Designing a nanobody against a DUF397 protein

The target is the DUF397 domain-containing protein from Nocardia nova.

Target sequence: MSDMQKVDVSVWFKSTFSDHGNACVEVRICDHEVLVRDSKYVGDVAAQPMIAVRASRWHEFLETVAGRGAGGKDGLPLIDYRNDGSVSLSAGTVTLTYTRPEWDAFRDGIEHNEFDSVPSAA

Starting nanobody, numbered sequentially along the chain: QVQLQESGGGLVQPGGSLRLSCAASGSGIDIFIVGWYRQAPGKQREPVAISISESYPEYAEPVKGRFTISRDNAQNKVYLQMNSLKPEDTAVYYCWLRERGRPEPSWGQGTQVTVSS

Predicted starting complex, target first:
């Protein structure tokens, strides 16, 4: 079986529960890490914020987003549920901020196993 | 801070090939994203190719099938193989690199590519 076919959905994908058009959590599965970005970003691609989660830690991250994990662990992005209803995801000095509907669509996708396919050989 | 230096530009006839190199130097480089931009005379700078982590590269439509970005992690080098060159590819080509966990890229000084009959 080819690693390409097993791990490589389209380049960037989002939850099927995202129907807001141009604003959502986007995910890209790579060999050793999973990338997260914001589809509403406009600007220079060299400056586009992206957060990487190690492939071996991806399931743990998804459980944290779903509310079933411990949260706040080293090596995983930090999730900040802000007073204005937005949600920020941070790693290092990189921050992505989503509206609550965008985040809820991401969580709904997690509950339907839309993001679980990470490379076993990574 | 990461320092970048491009090489391999020059004058080539239409239909020809060039291979651009970009050497990254610095202490403890944790390369996350690399790419190439170009700027043609009188035009705004535009993206050409991007390689995020170790995933498959992405290319601008005008260069798909003709250009290939690659990297050599052991030597901290990034390459752009340019085949079937056209006069429209004439530009200064800049490499850029972003380290993991950092929001800002480092940029090279650029290398001139001229495609002329």

All structures and binding effects here are computed rather than measured, and could be mistaken.

Step 1. Q: Would Arg98→Asn, in the binder's CDR3, be a gain or a loss for predicted binding? A: A large loss. Arg98 hydrogen-bonds to the backbone of the target's Ala46 and Gln48, and with asparagine there the binder has no reliable placement. The much shorter side chain may be unable to reach that backbone. The starting design remains the running best.

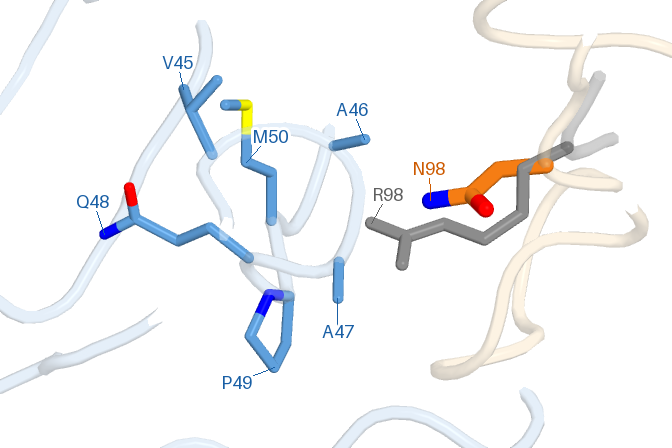
Arg98→Asn beside target residues Val45 to Met50, with the old side chain gray, the new one orange and the target's residues blue. Here and below, any dashes link polar atoms that lie close in one sampled model; a bond that most other predictions lack is treated as absent in the text.

Step 2. Q: True or false: Ser53→Gly, in CDR2, is predicted to make the nanobody a weaker binder. A: True, so serine stays. Ser53 hydrogen-bonds to the target's Glu33 and rests against it, whereas glycine hardly reaches it. The binder's Glu54 picks up contacts with target His32 and Glu33, while its Tyr56 leaves target Asp8. The new contacts apparently cannot make up for the missing hydroxyl.

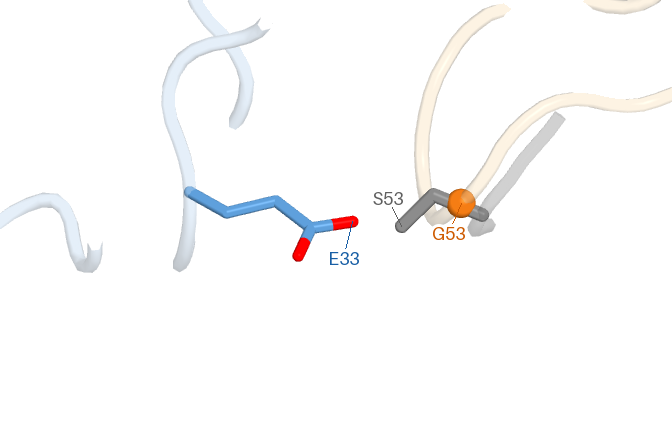
Ser53→Gly beside the target's Glu33.

Step 3. Q: Tell me whether the Arg102→Thr variant, altered in CDR3, gains or loses predicted affinity. A: It loses a great deal and is set aside. Arg102 only grazes the target's Thr93 and Val94, yet the threonine variant yields no dependable complex. Such faint contacts do not explain so large an effect.

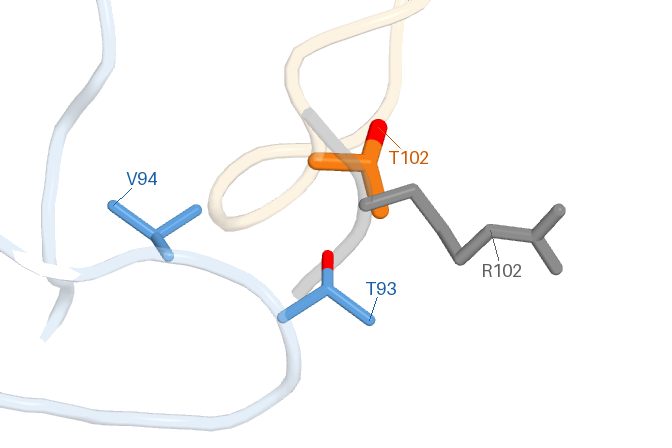
Arg102→Thr with the target's Thr93 and Val94.

Step 4. Q: Would Phe32→Trp, in CDR1, be a gain or a loss for modelled binding? A: Neither one. Phe32 lies against the target's Leu35, Met50 and Ala52. Tryptophan keeps Leu35 and Met50, gives up Ala52 and hydrogen-bonds to target Glu33. Elsewhere, binder Pro105 meets target Ala47, but binder Gly101 loses its backbone-to-backbone bond with target Thr93. These changes seem to cancel, and phenylalanine stays.

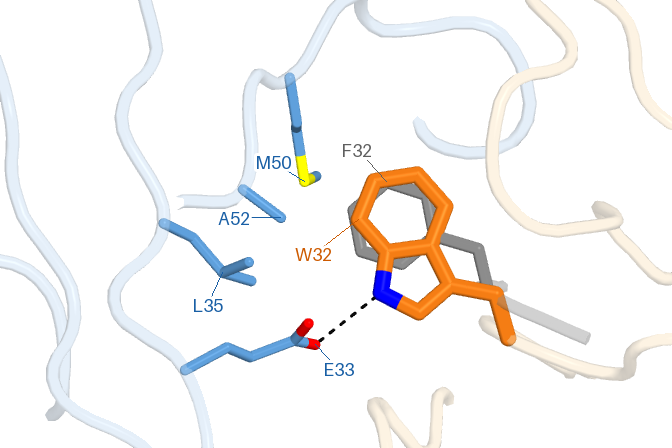
Phe32→Trp with the target's Glu33, Leu35, Met50 and Ala52.

Step 5. Q: True or false: Arg98→Gln weakens the nanobody's predicted binding. A: False; it barely shifts. Glutamine preserves the hydrogen bonds to the backbone of target Ala46 and Gln48, and binder Pro105 gains contact with target Ala47. Since glutamine is neutral and a methylene longer than asparagine, reach and hydrogen bonding probably matter more here than charge. The running best keeps arginine.

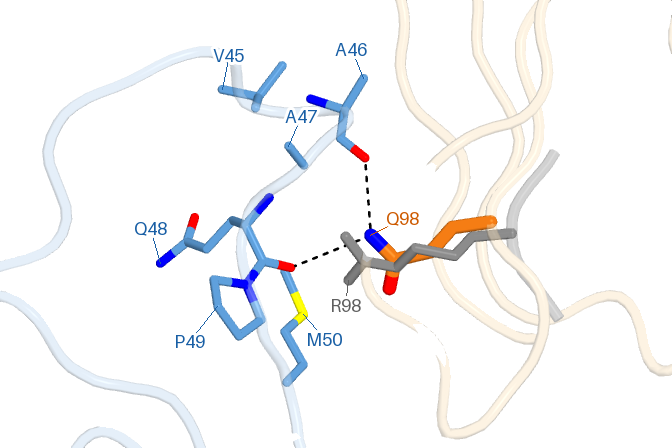
Arg98→Gln beside target residues Val45 to Met50.

Step 6. Q: Tell me whether the nanobody gains or loses computed affinity with Arg102→Phe. A: It loses heavily, and the replacement is dropped. Arginine's light touch on target Thr93 and Val94 gives way to a complex too uncertain to interpret. An aromatic ring fares as poorly as small, polar threonine, and again the contacts offer no reason.

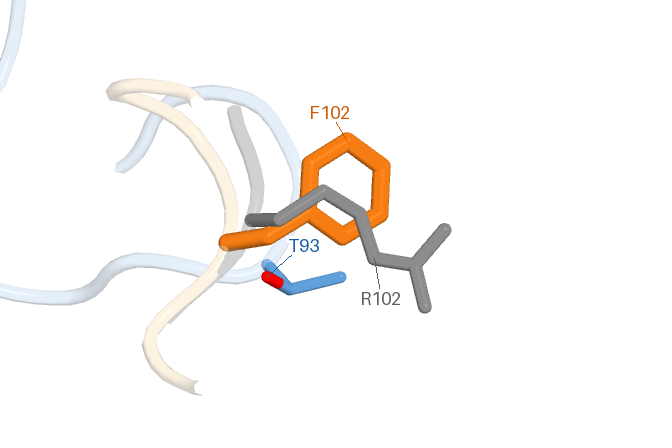
Arg102→Phe beside the target's Thr93.

Step 7. Q: Would Ile52→Val, in CDR2, be a gain or a loss for expected binding? A: Neither one. Isoleucine touches the target's Leu35 and Met50, while valine, a carbon smaller, keeps only Leu35. This position's contact with Met50 therefore looks dispensable. With no clear improvement, isoleucine remains.

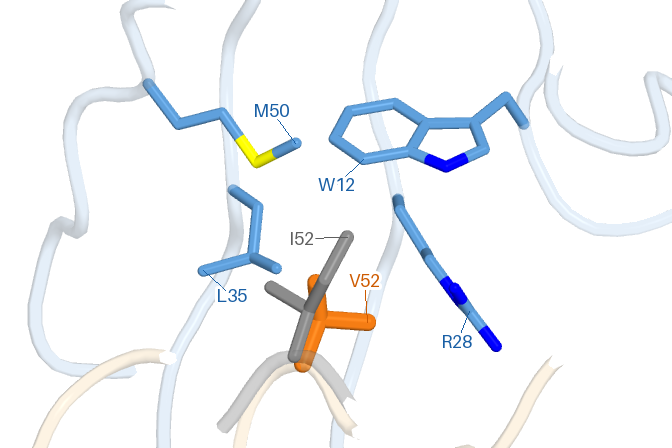
Ile52→Val with the target's Trp12, Arg28, Leu35 and Met50.

Step 8. Q: True or false: Glu58→Leu, in CDR2, makes for a weaker binder in the prediction. A: True, far weaker. Glu58 forms a salt bridge with the target's Arg28, and the leucine variant finds no convincing position on the target. A hydrocarbon side chain cannot pair with that positive charge, which likely accounts for the loss. Glutamate is retained.

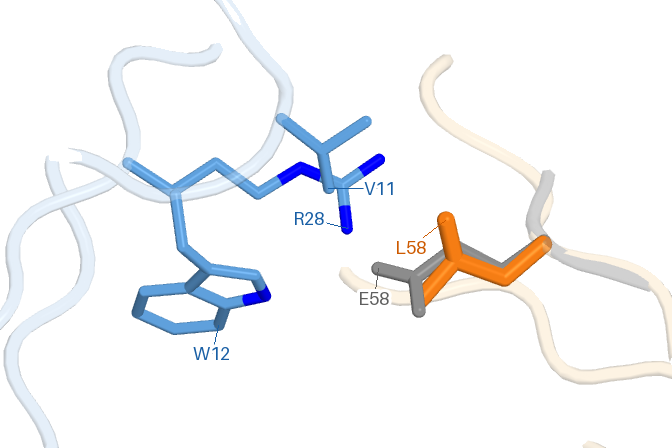
Glu58→Leu, with the variant laid onto the earlier design's pose, near the target's Val11, Trp12 and Arg28.

Step 9. Q: Tell me whether combining Ile52→Trp and Ser55→Tyr in CDR2 with Pro105→Leu in CDR3 raises or lowers predicted affinity. A: It lowers it sharply, and none is kept. In the running best, these positions touch the target's Leu35 and Met50, its Cys30, and its Ala46, respectively. The variant cannot be placed with confidence. Every new side chain is larger, so crowding is plausible, but no single replacement can be blamed.

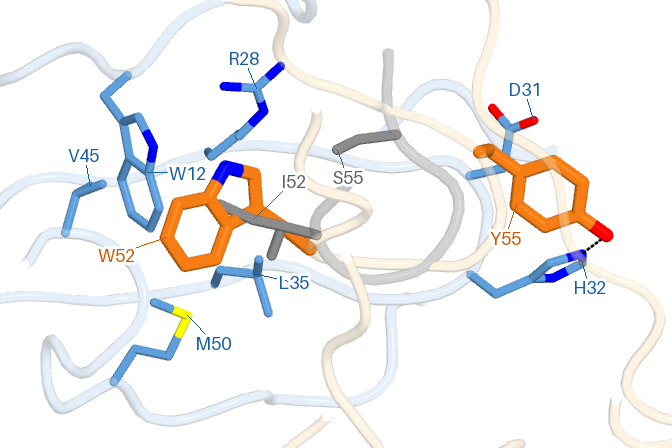
Ile52→Trp and Ser55→Tyr amid target residues including Arg28, Asp31, His32, Leu35 and Met50.

Step 10. Q: Would Ser53→Tyr in CDR2, with Trp96→Met and Arg100→Tyr in CDR3, be a gain or a loss for computed binding? A: A large loss, so the running best stands. Beforehand, binder Ser53 hydrogen-bonds to target Glu33, binder Arg100 forms a salt bridge with it, and binder Trp96 leans on target Ala46. Afterward, no trustworthy arrangement emerges. Disturbing the partners of Glu33 may be costly, though this step cannot separate the replacements.

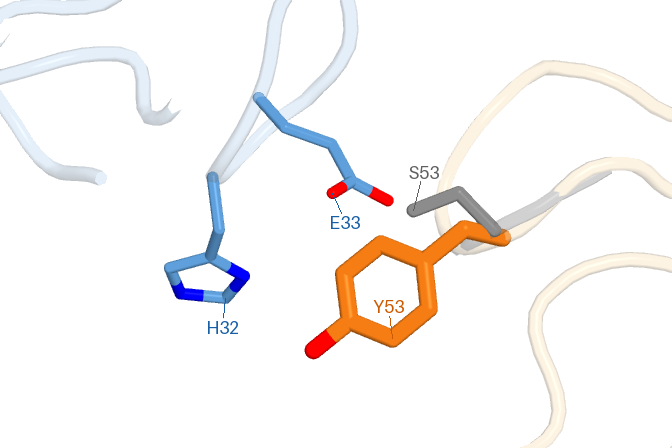
Ser53→Tyr, with the variant superimposed on the earlier design's pose, beside the target's His32 and Glu33.

Step 11. Q: True or false: Gly101→Leu, in CDR3, is expected to weaken binding. A: True, and severely. Gly101 uses its backbone to hydrogen-bond with the target's Thr93, and with leucine the binding geometry becomes uncertain. Leucine's particular shape may disturb this stretch of the loop, although that need not hold for other side chains. It is not adopted.

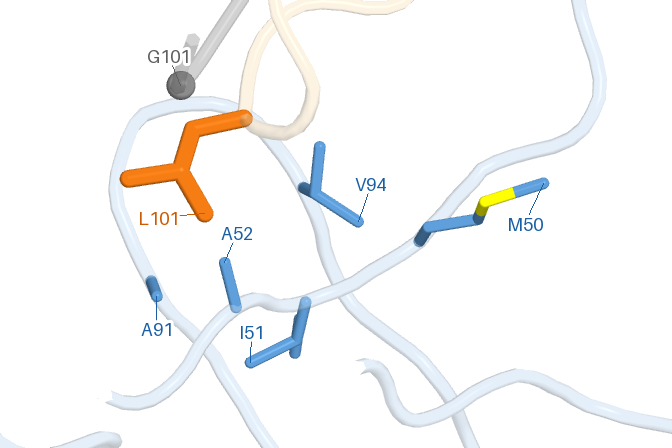
Gly101→Leu with the target's Met50, Ile51, Ala52, Ala91 and Val94.

Step 12. Q: Tell me whether the binder gains or loses predicted affinity with Ser55→Thr, Tyr56→Thr and Gly101→Lys together. A: It gains, and becomes the running best. In CDR2, position 55 shifts from target Cys30 to Arg28, while position 56 gives up its contact with target Asp8 and its backbone hydrogen bond to Arg28, which it now only brushes. In CDR3, Lys101 preserves the backbone bonds to target Thr93 and adds packing against Ala91 and Gly92, so glycine is not essential there. Binder Ser53 also meets target Leu35, and binder Glu54 touches target Cys30 and hydrogen-bonds to the backbone of Asp31. The added contacts may outweigh those lost, but the credit belongs to the set.

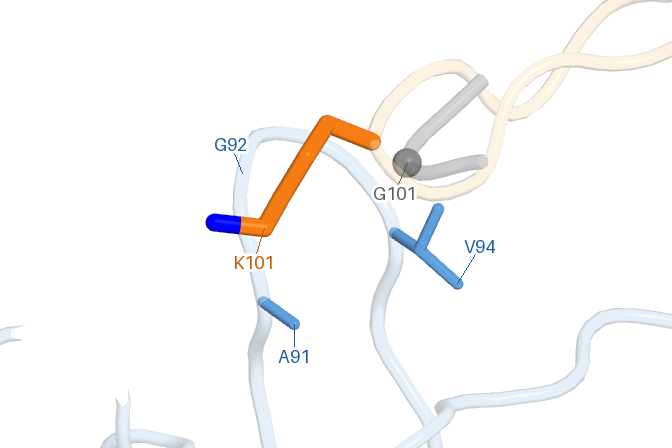
Gly101→Lys with the target's Ala91, Gly92 and Val94.

Step 13. Q: Would Phe32→Met, in CDR1, be a gain or a loss for modelled binding? A: A large loss. Phenylalanine spans the target's Leu35, Met50 and Ala52, but methionine holds only Met50. Binder Ile50 also parts from target Val45, and binder Glu54 from target Cys30. Given that tryptophan is tolerated in step 4, this hydrophobic patch seems to prefer a broad ring to a flexible chain. Phe32 stays.

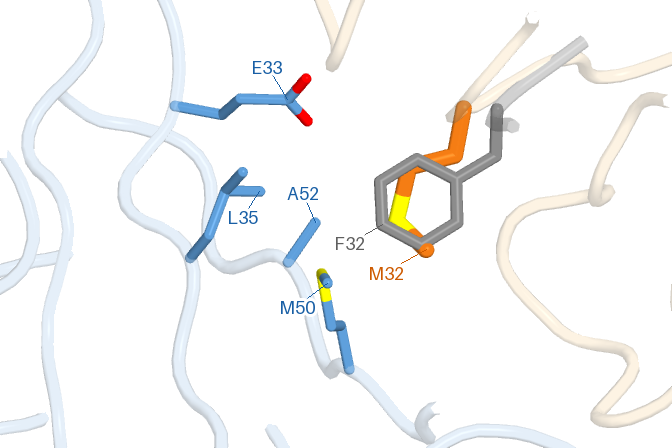
Phe32→Met with the target's Glu33, Leu35, Met50 and Ala52.

Step 14. Q: True or false: Arg102→Ile, in CDR3, weakens predicted binding. A: False; binding is predicted to strengthen, and isoleucine joins the running best. Like arginine, it merely skims the target's Thr93 and Val94, so the contacts leave the gain unexplained. The threonine and phenylalanine variants lack the replacements of step 12, so their different fate could reflect either the side chain or its surroundings.

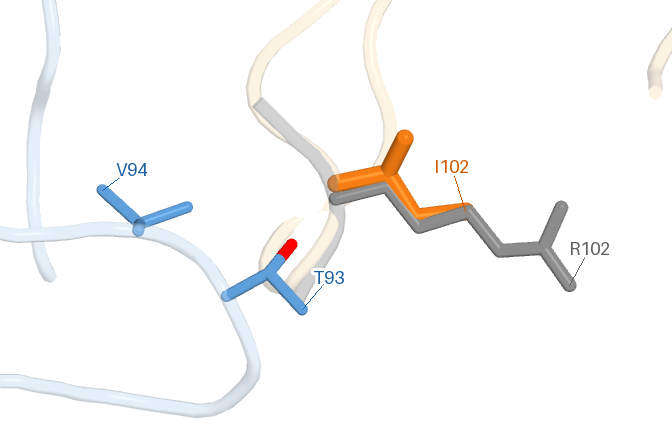
Arg102→Ile with the target's Thr93 and Val94.

Step 15. Q: Tell me whether the Pro103→Ala variant, altered in CDR3, gains or loses computed affinity. A: It gains a great deal and is carried forward. Alanine sits against the target's Thr93 and Val94, as proline does, and adds a hydrogen bond from its backbone to Thr93. Proline has no backbone NH to donate, so freeing that group is a plausible cause. Binder Lys101 loses touch with target Gly92, apparently at little cost.

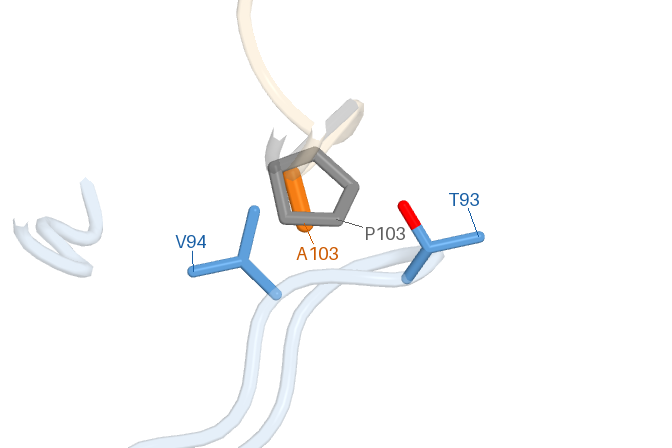
Pro103→Ala with the target's Thr93 and Val94.

Step 16. Q: Would Ser53→Arg, in CDR2, be a gain or a loss for predicted binding? A: A large loss. Serine's hydrogen bond to target Glu33 and contact with Leu35 give way to a salt bridge with Glu33. Binder Arg100 gains a hydrogen bond to the backbone of target Ala52, but binder Glu54 loses its contact with target Cys30 and its hydrogen bonds to His32. Arginine's bulk may unsettle the loop more than the charge pairing repays. Serine remains.

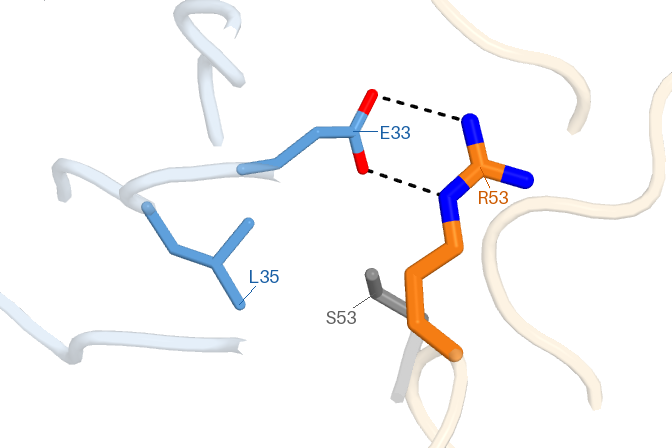
Ser53→Arg with the target's Glu33 and Leu35.

Step 17. Q: True or false: Ile33→Tyr, Thr56→Phe and Lys101→Thr, one in each CDR, together weaken expected binding. A: True, and none is kept. Position 33 leaves the target's Met50 to lie against Val45 and hydrogen-bond to its backbone. Phe56 still scarcely meets target Arg28, and Thr101 retains the contacts with target Ala91 and Thr93. Binder Phe32 also loses Met50, and framework Tyr37 loses target Ala46. Reduced packing around Met50 may be responsible, but the replacements are not tested separately.

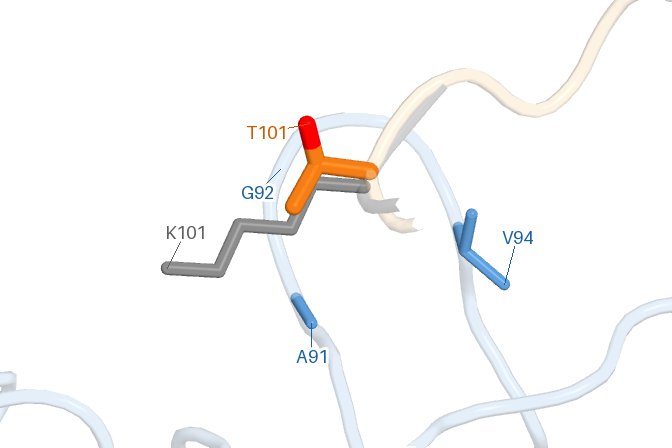
Lys101→Thr with the target's Ala91, Gly92 and Val94.

Step 18. Q: Tell me whether the Ile33→Asn variant, altered in CDR1, gains or loses predicted affinity. A: It loses by a wide margin. Isoleucine nestles against the target's Met50, whereas the asparagine variant has no credible bound arrangement. A polar amide is probably a poor partner for that greasy side chain, and the running best keeps isoleucine.

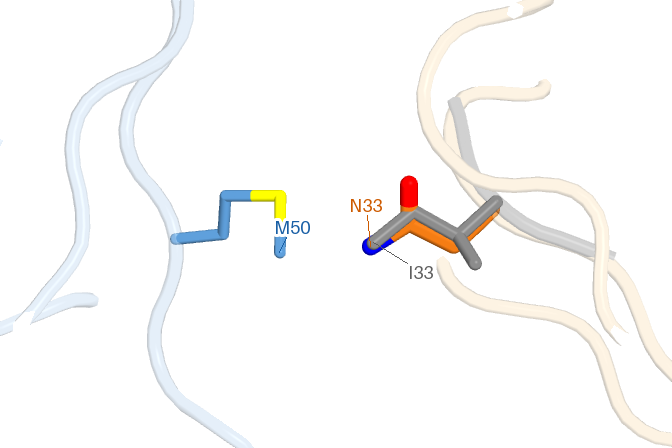
Ile33→Asn, with the variant overlaid on the earlier design's pose, beside the target's Met50.

The best design overall comes from step 15 and carries Ser55→Thr, Tyr56→Thr, Gly101→Lys, Arg102→Ile and Pro103→Ala. It is predicted to bind far better than the starting nanobody, with a confidently modelled interface.

Final sequence: QVQLQESGGGLVQPGGSLRLSCAASGSGIDIFIVGWYRQAPGKQREPVAISISETTPEYAEPVKGRFTISRDNAQNKVYLQMNSLKPEDTAVYYCWLRERKIAEPSWGQGTQVTVSS

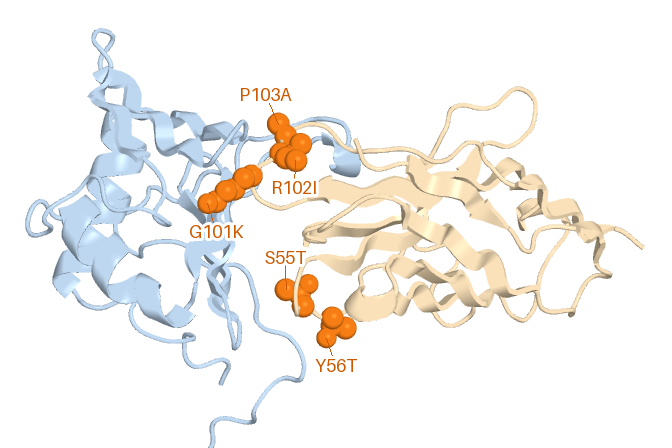
The whole final complex, with the target pale blue, the binder pale orange and the side chains that differ from the start as orange spheres.

So what does this target want from a binder? Against its hydrophobic patch of Leu35, Met50 and Ala52, the predictions favor an aromatic ring at binder position 32, isoleucine at 33, and isoleucine or valine at 52. For its charged residues, they favor complementary partners: the binder's small Ser53 and positive Arg100 at target Glu33, and its negative Glu58 at target Arg28. The backbone of target Ala46 and Gln48 appears to need a long hydrogen-bond donor at binder position 98, either arginine or glutamine. The binder's Tyr37, Trp96, Pro105 and Trp107 also gather around Ala46, though none is tested alone.

Along the target's Thr93, the predictions favor a CDR3 backbone available for hydrogen bonding, with alanine in place of proline at 103 the clearest gain. They also favor isoleucine at binder position 102, for unclear reasons, and Lys101 as part of a set with Thr55 and Thr56.

They count against glycine or arginine at binder position 53, methionine at 32, asparagine at 33 or 98, leucine at 58 or 101, and, at least in the starting design, threonine or phenylalanine at 102. A new hydrogen bond or salt bridge is not enough to improve predicted binding, and has to be weighed against the contacts lost around it.